# Side-chain substitutions in a nanobody directed at a HesB family protein

Target, a HesB family protein from Coxiellaceae: MTQAETIIEFTKAAYTHIQSLIKKRTEHSFFRLSIKKTGCSGYMYQPEIVENPKENDVLMKTAIGLSVAIDPKCLHMIKGTVVDYVKKDLGQYQLHFNNPNAIGACGCGESFHLKEE

Starting nanobody, numbered sequentially along the chain: QVQLQESGGGLVQAGGSLRLSCAASRSLDSIVVLNWYRQPPGMQRELVATIYQGGSTEYADSVKGRFTISRDRARNTVYLQMNSLKPEDTGVYYCNALEINVLKMTLSDYWGQGTQVTVSS

All structures, and all judgments of stronger, weaker or unchanged binding, came from computation rather than measurement.

1. The first design carried Y52H+S108K. In the binder's CDR2, Tyr52 had rested against target Asn56 and Pro72, while Ser108 in CDR3 only grazed target Ala4. The pair was predicted to weaken the interaction. No reliable binding geometry emerged; the smaller, more polar histidine may have covered the proline less well.

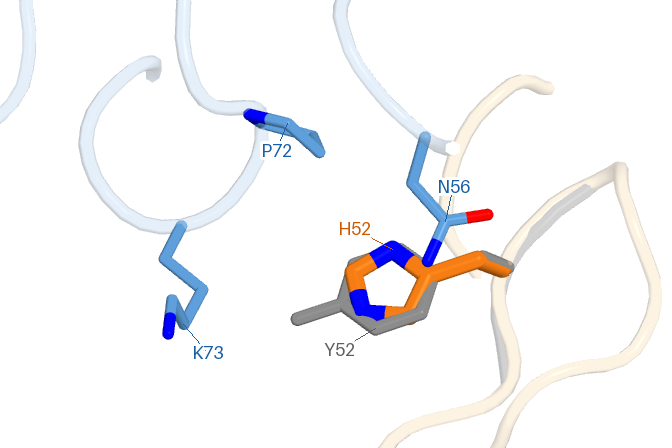
Y52H near target Asn56, Pro72 and Lys73, with the variant laid onto the earlier pose (old side chain gray, new one orange, target residues blue). The close-ups each come from a single predicted structure, whose polar contacts are dashed; the text goes by what most predictions agree on, which may be fewer bonds.

2. Y52N+N96T+V102T replaced the same tyrosine and two CDR3 residues, Asn96 and Val102, which brushed target His76 and Leu59, respectively. The computed binding outlook was negative, and the pose was uncertain. Loss of the aromatic ring was a plausible cause, though not an isolated one.

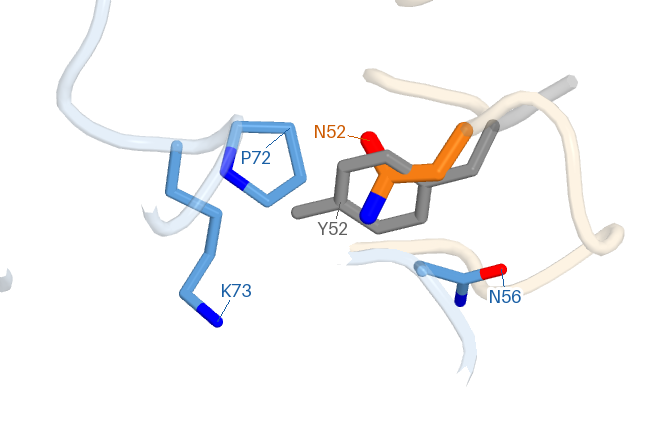
Y52N beside target Asn56, Pro72 and Lys73.

3. N96H+M105W altered CDR3, where Met105 lay against target Met60 and Thr62 and shared a main-chain hydrogen bond with target Ile7. The substitutions were expected to weaken the complex. With no dependable model, one could only infer that rigid tryptophan might fit poorly where flexible methionine had lain.

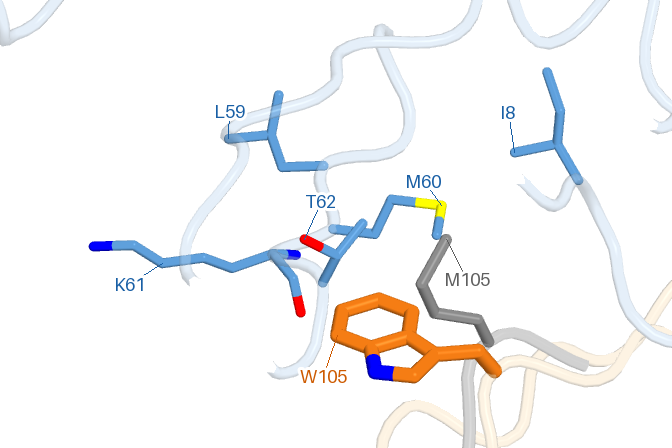
M105W with target Ile8 and Leu59 through Thr62.

4. Next came S56R+E58Y+T106V. In CDR2, Ser56 had hydrogen-bonded to target Asn56 and Glu58 had formed a salt bridge with target Lys73; Thr106 in CDR3 contacted target Ala4 and Glu5. Engagement was predicted to be impaired, and the binder found no clear placement. Trading an acid for tyrosine and adding arginine near a lysine may have spoiled the charge pairing.

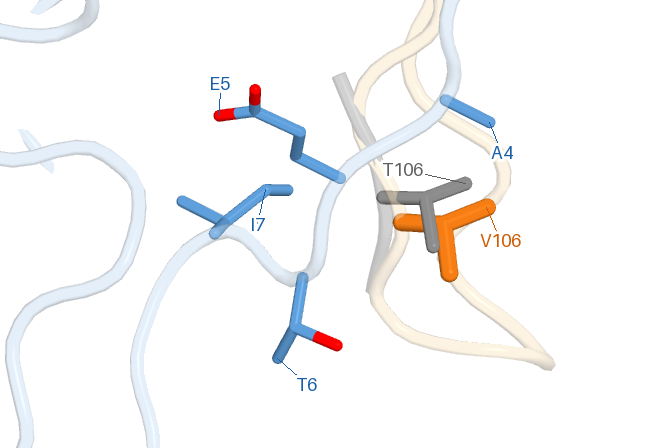
T106V alongside target Ala4 through Ile7.

5. V32I+Y110N changed Val32 in CDR1, which touched target Val58, and Tyr110 in CDR3, which touched target Thr2. When the pair was modeled, the complex was destabilized. No trustworthy contacts remained to distinguish crowding by isoleucine from loss of the tyrosine ring.

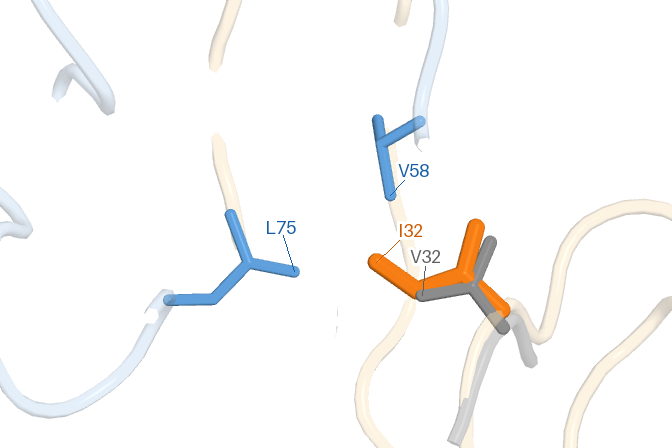
V32I near target Val58 and Leu75.

6. M105E alone put a carboxylate on the side chain that met target Met60 and Thr62. It was predicted to weaken the interaction and gave no settled pose. Charged groups are costly to strip of water, so the site probably preferred a slender, nonpolar chain, consistent with the tryptophan design.

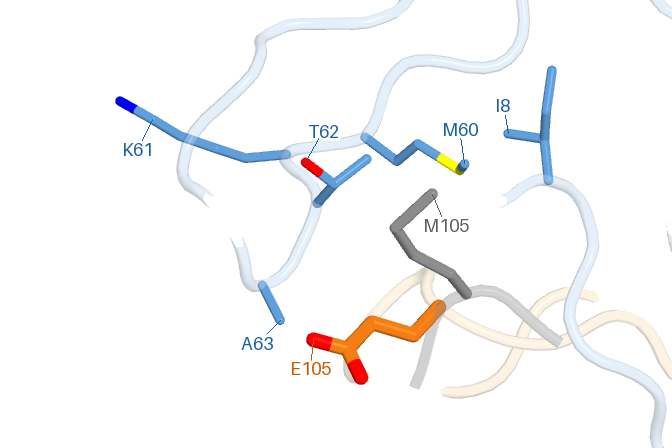
M105E with target Ile8 and Met60 through Ala63.

7. L107N+S108T+Y110V included CDR3's Leu107, which nestled against target Ile7, Leu75 and Lys79 and made a main-chain hydrogen bond with target Glu5. The other two positions lay by the target's N-terminus. The predicted outlook was unfavorable, with the docking unresolved. Asparagine was probably too polar for the leucine's largely hydrocarbon surroundings, although its companions may have contributed.

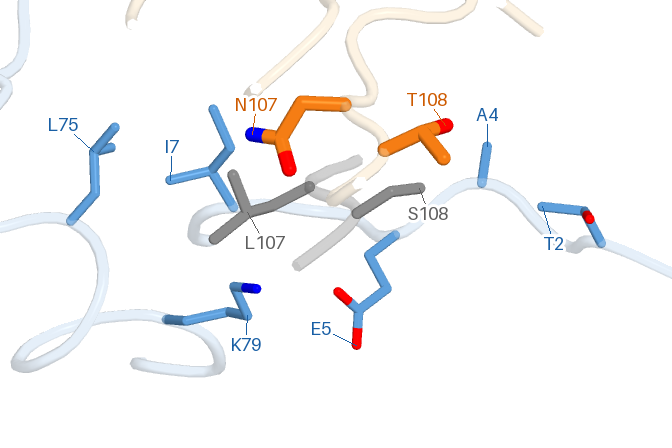
L107N and S108T among target Thr2, Ala4, Glu5, Ile7, Leu75 and Lys79.

8. Y52W+S108D enlarged the ring over target Asn56 and Pro72 and placed an acid near target Ala4. This design was expected to form a weaker complex, and its orientation was uncertain. Aromatic character alone may not have sufficed at position 52, but the aspartate confounded that reading.

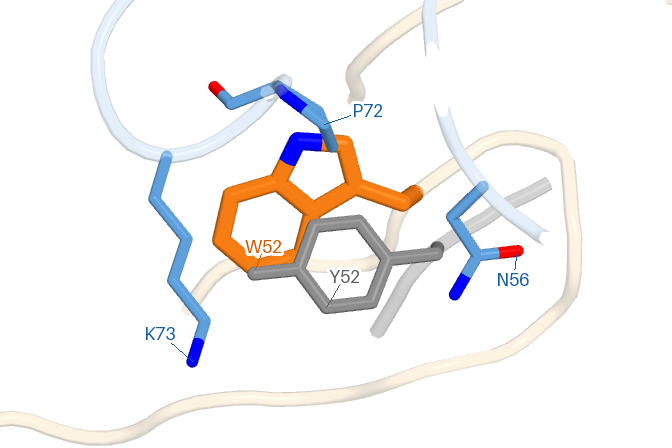
Y52W beside target Asn56, Pro72 and Lys73.

9. Y52T changed only the residue covering target Asn56 and Pro72. With threonine there, engagement was predicted to suffer, and no convincing pose appeared. Aromatic faces stack well on proline rings, and tyrosine's particular reach and shape probably mattered. The starting nanobody was still the running best.

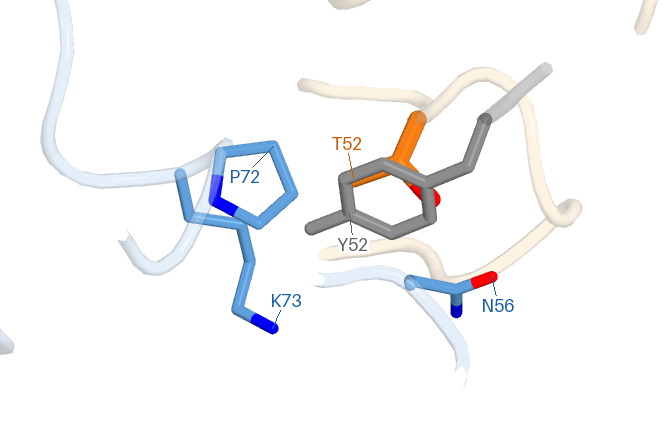
Y52T beside target Asn56, Pro72 and Lys73.

10. In V32H+V33A+D109N, Val32 had contacted target Val58, its CDR1 neighbor Val33 had skimmed target Pro72 and Leu75, and Asp109 in CDR3 had a hydrogen bond to target His76 and a salt bridge to target Lys79. In modeling, the complex was stabilized, and this design became the running best. His32 kept the Val58 contact and added a hydrogen bond to the target's Asn56 backbone, while Ala33 made no lasting contact. Asn109 gave up both of the aspartate's interactions, and its backbone bonded to target Thr2. Binder Val102 gained target Met60, but binder Leu98 and Ile100 lost target Leu75, and Leu98 also lost His76. The new hydrogen bonds may have outweighed these losses, though no substitution could be credited alone.

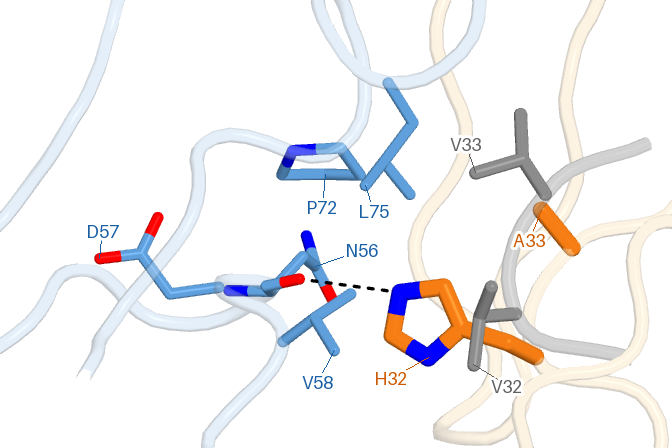
V32H and V33A near target Asn56, Asp57, Val58, Pro72 and Leu75.

11. Y52S+V102Y+Y110S removed the tyrosines touching target Pro72 and Thr2 and enlarged the valine now resting on target Met60. The combination was predicted to weaken the interaction greatly. The pose was unreliable, as in every earlier design lacking Tyr52, which made that loss the leading suspect.

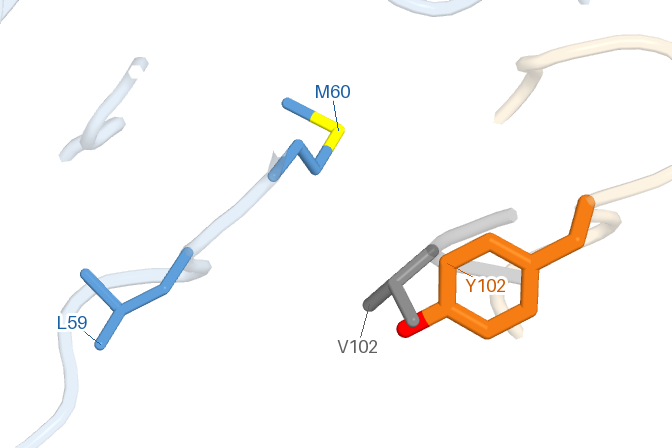
V102Y near target Leu59 and Met60, with the variant laid onto the earlier pose.

12. I100T+L107R+Y110N replaced CDR3's Ile100, which contacted target Ile7 and Val58, along with the leucine by target Leu75 and Lys79 and the tyrosine by target Thr2. The computed outlook was strongly negative, with no credible arrangement. Hydrophobic packing was probably lost, and arginine may also have been repelled by the lysine.

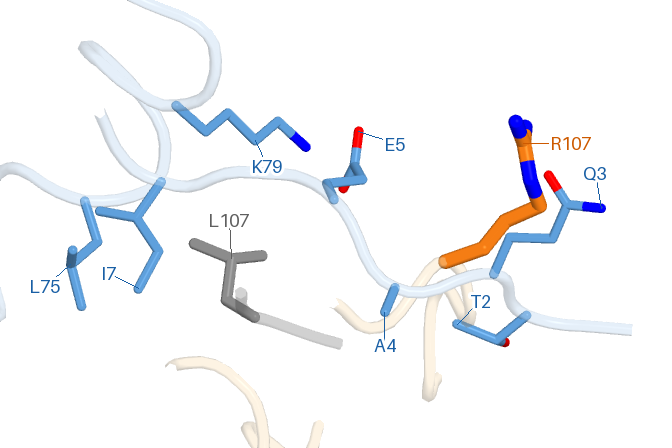
L107R near target Glu5, Ile7, Leu75 and Lys79, with the variant laid onto the earlier pose.

13. L107F altered only the leucine lying against target Ile7, Leu75 and Lys79. It was expected to strengthen the complex and was carried into the running best. Phe107 kept those neighbors and the main-chain bond to target Glu5, and now packed against Glu5 too. Binder Leu98 regained target Leu75, while binder Ile100 lost target Ile7. A broader nonpolar side chain apparently filled the site more completely.

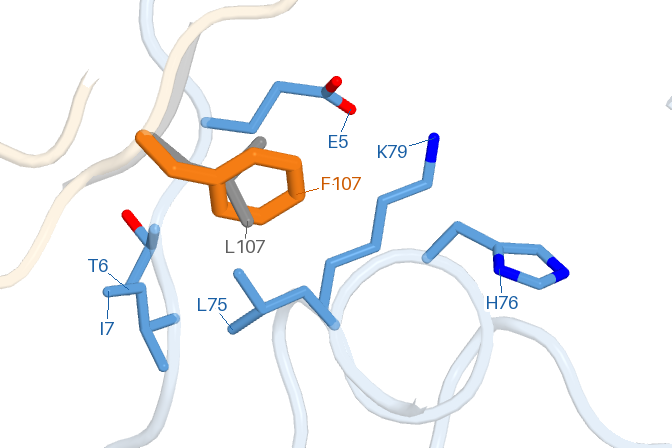
L107F among target Glu5, Thr6, Ile7, Leu75, His76 and Lys79.

14. I100V+V102K+Y110S changed the residues touching target Val58, Met60 and Thr2, respectively. Engagement was predicted to be roughly preserved, and the running best stood. Val100 still met Val58, whereas Lys102 and Ser110 made only glancing contacts. The binder's framework Gln1 gained packing and a hydrogen bond with target Thr2, perhaps compensating.

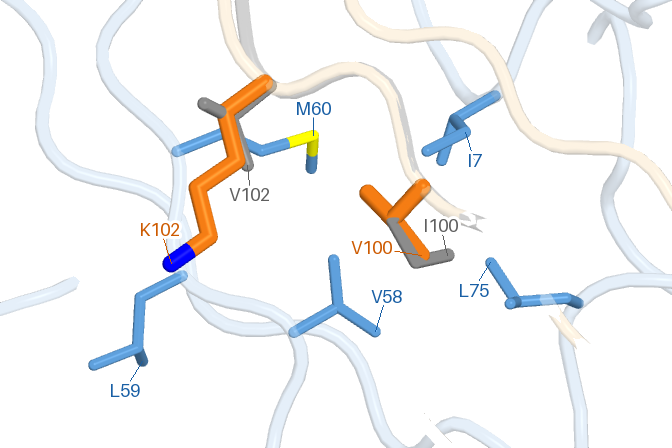
I100V and V102K near target Ile7, Val58, Leu59, Met60 and Leu75.

15. L98K+F107H replaced two CDR3 residues that both contacted target Leu75. The modeled complex was severely destabilized and had no well-defined pose. A charge and a smaller, polar ring probably suited this hydrophobic patch poorly, but their effects could not be separated.

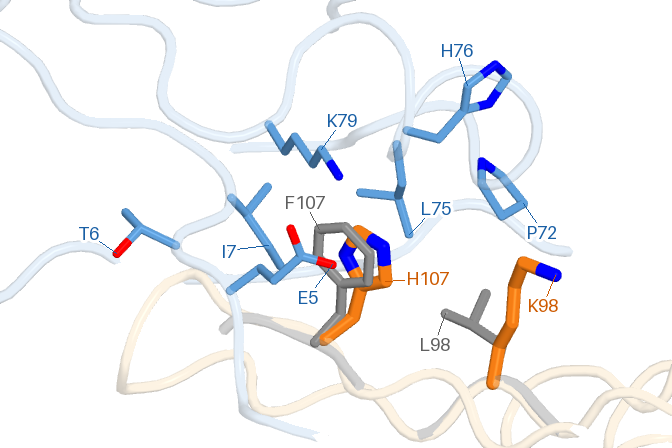
F107H and L98K around target Ile7, Pro72, Leu75, His76 and Lys79, with the variant laid onto the earlier pose.

16. S108Y+N109D changed a serine that grazed target Thr2, Gln3 and Ala4 and an asparagine by then only brushing Thr2. The pair was predicted to strengthen the interaction and joined the running best. Tyr108 packed along all three N-terminal residues, and the restored Asp109 hydrogen-bonded to target His76. Binder Gln1 contacted target Met1 and Thr2, bonding to the latter's backbone, while binder Leu98 lost target Leu75. Both the wider contact surface and the recovered bond may have helped.

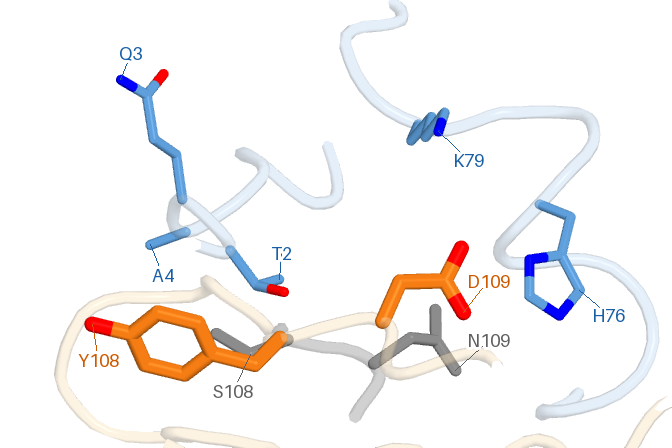
S108Y and N109D with target Thr2, Gln3, Ala4, His76 and Lys79.

17. Y52E+S56R+F107M replaced the tyrosine on target Pro72, the serine bonded to target Asn56 and the phenylalanine against target Ile7 and Leu75. The predicted outlook was far poorer, and no secure pose was found. Disturbing CDR2 and CDR3 together plausibly explained this, leaving methionine's own effect unknown.

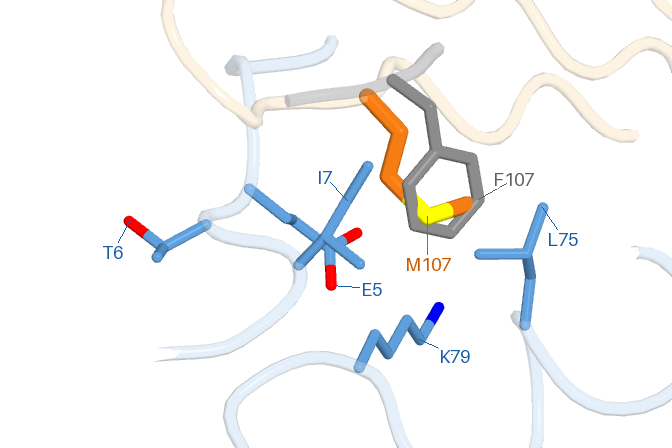
F107M among target Glu5, Thr6, Ile7, Leu75 and Lys79.

The best design overall was the sixteenth, with V32H+V33A+L107F+S108Y relative to the start. It had a confidently modeled interface and was predicted to bind far better than the starting nanobody.

Final sequence: QVQLQESGGGLVQAGGSLRLSCAASRSLDSIHALNWYRQPPGMQRELVATIYQGGSTEYADSVKGRFTISRDRARNTVYLQMNSLKPEDTGVYYCNALEINVLKMTFYDYWGQGTQVTVSS

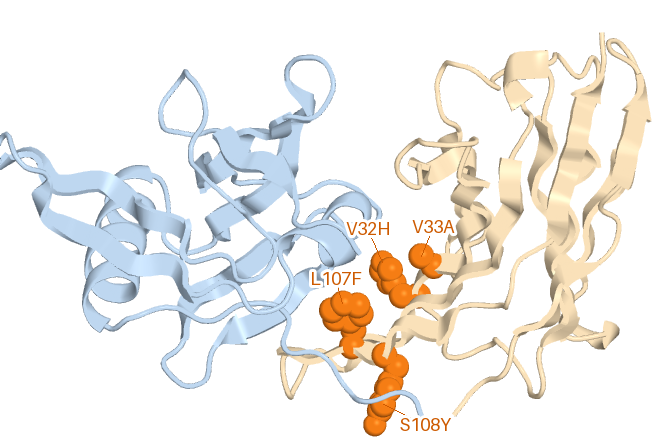
The final complex, with the target pale blue, the binder pale orange and side chains differing from the start as orange spheres.

The predictions favored a CDR3 that paired its backbone with target Glu5 and Ile7, with flexible, nonpolar Met105 against target Met60 and Thr62 and broad, hydrophobic Phe107 against target Ile7, Leu75 and Lys79. In CDR2 they favored Tyr52 over target Pro72, with Ser56 bonded to target Asn56 and Glu58 paired with target Lys73. His32 at the target's Asn56 backbone, a small Ala33 and Tyr108 along the target's N-terminus were favored only in combinations. In the final model, binder Tyr37, Asn96 and Asp109 all hydrogen-bonded to target His76, and framework Arg45 formed a salt bridge with target Glu117.

Binder positions 100, 102 and 110 tolerated one joint change. The predictions argued against replacing Tyr52 or placing an acid at 105 and, less directly, against a bulky ring at 105 or polar and charged side chains at 107.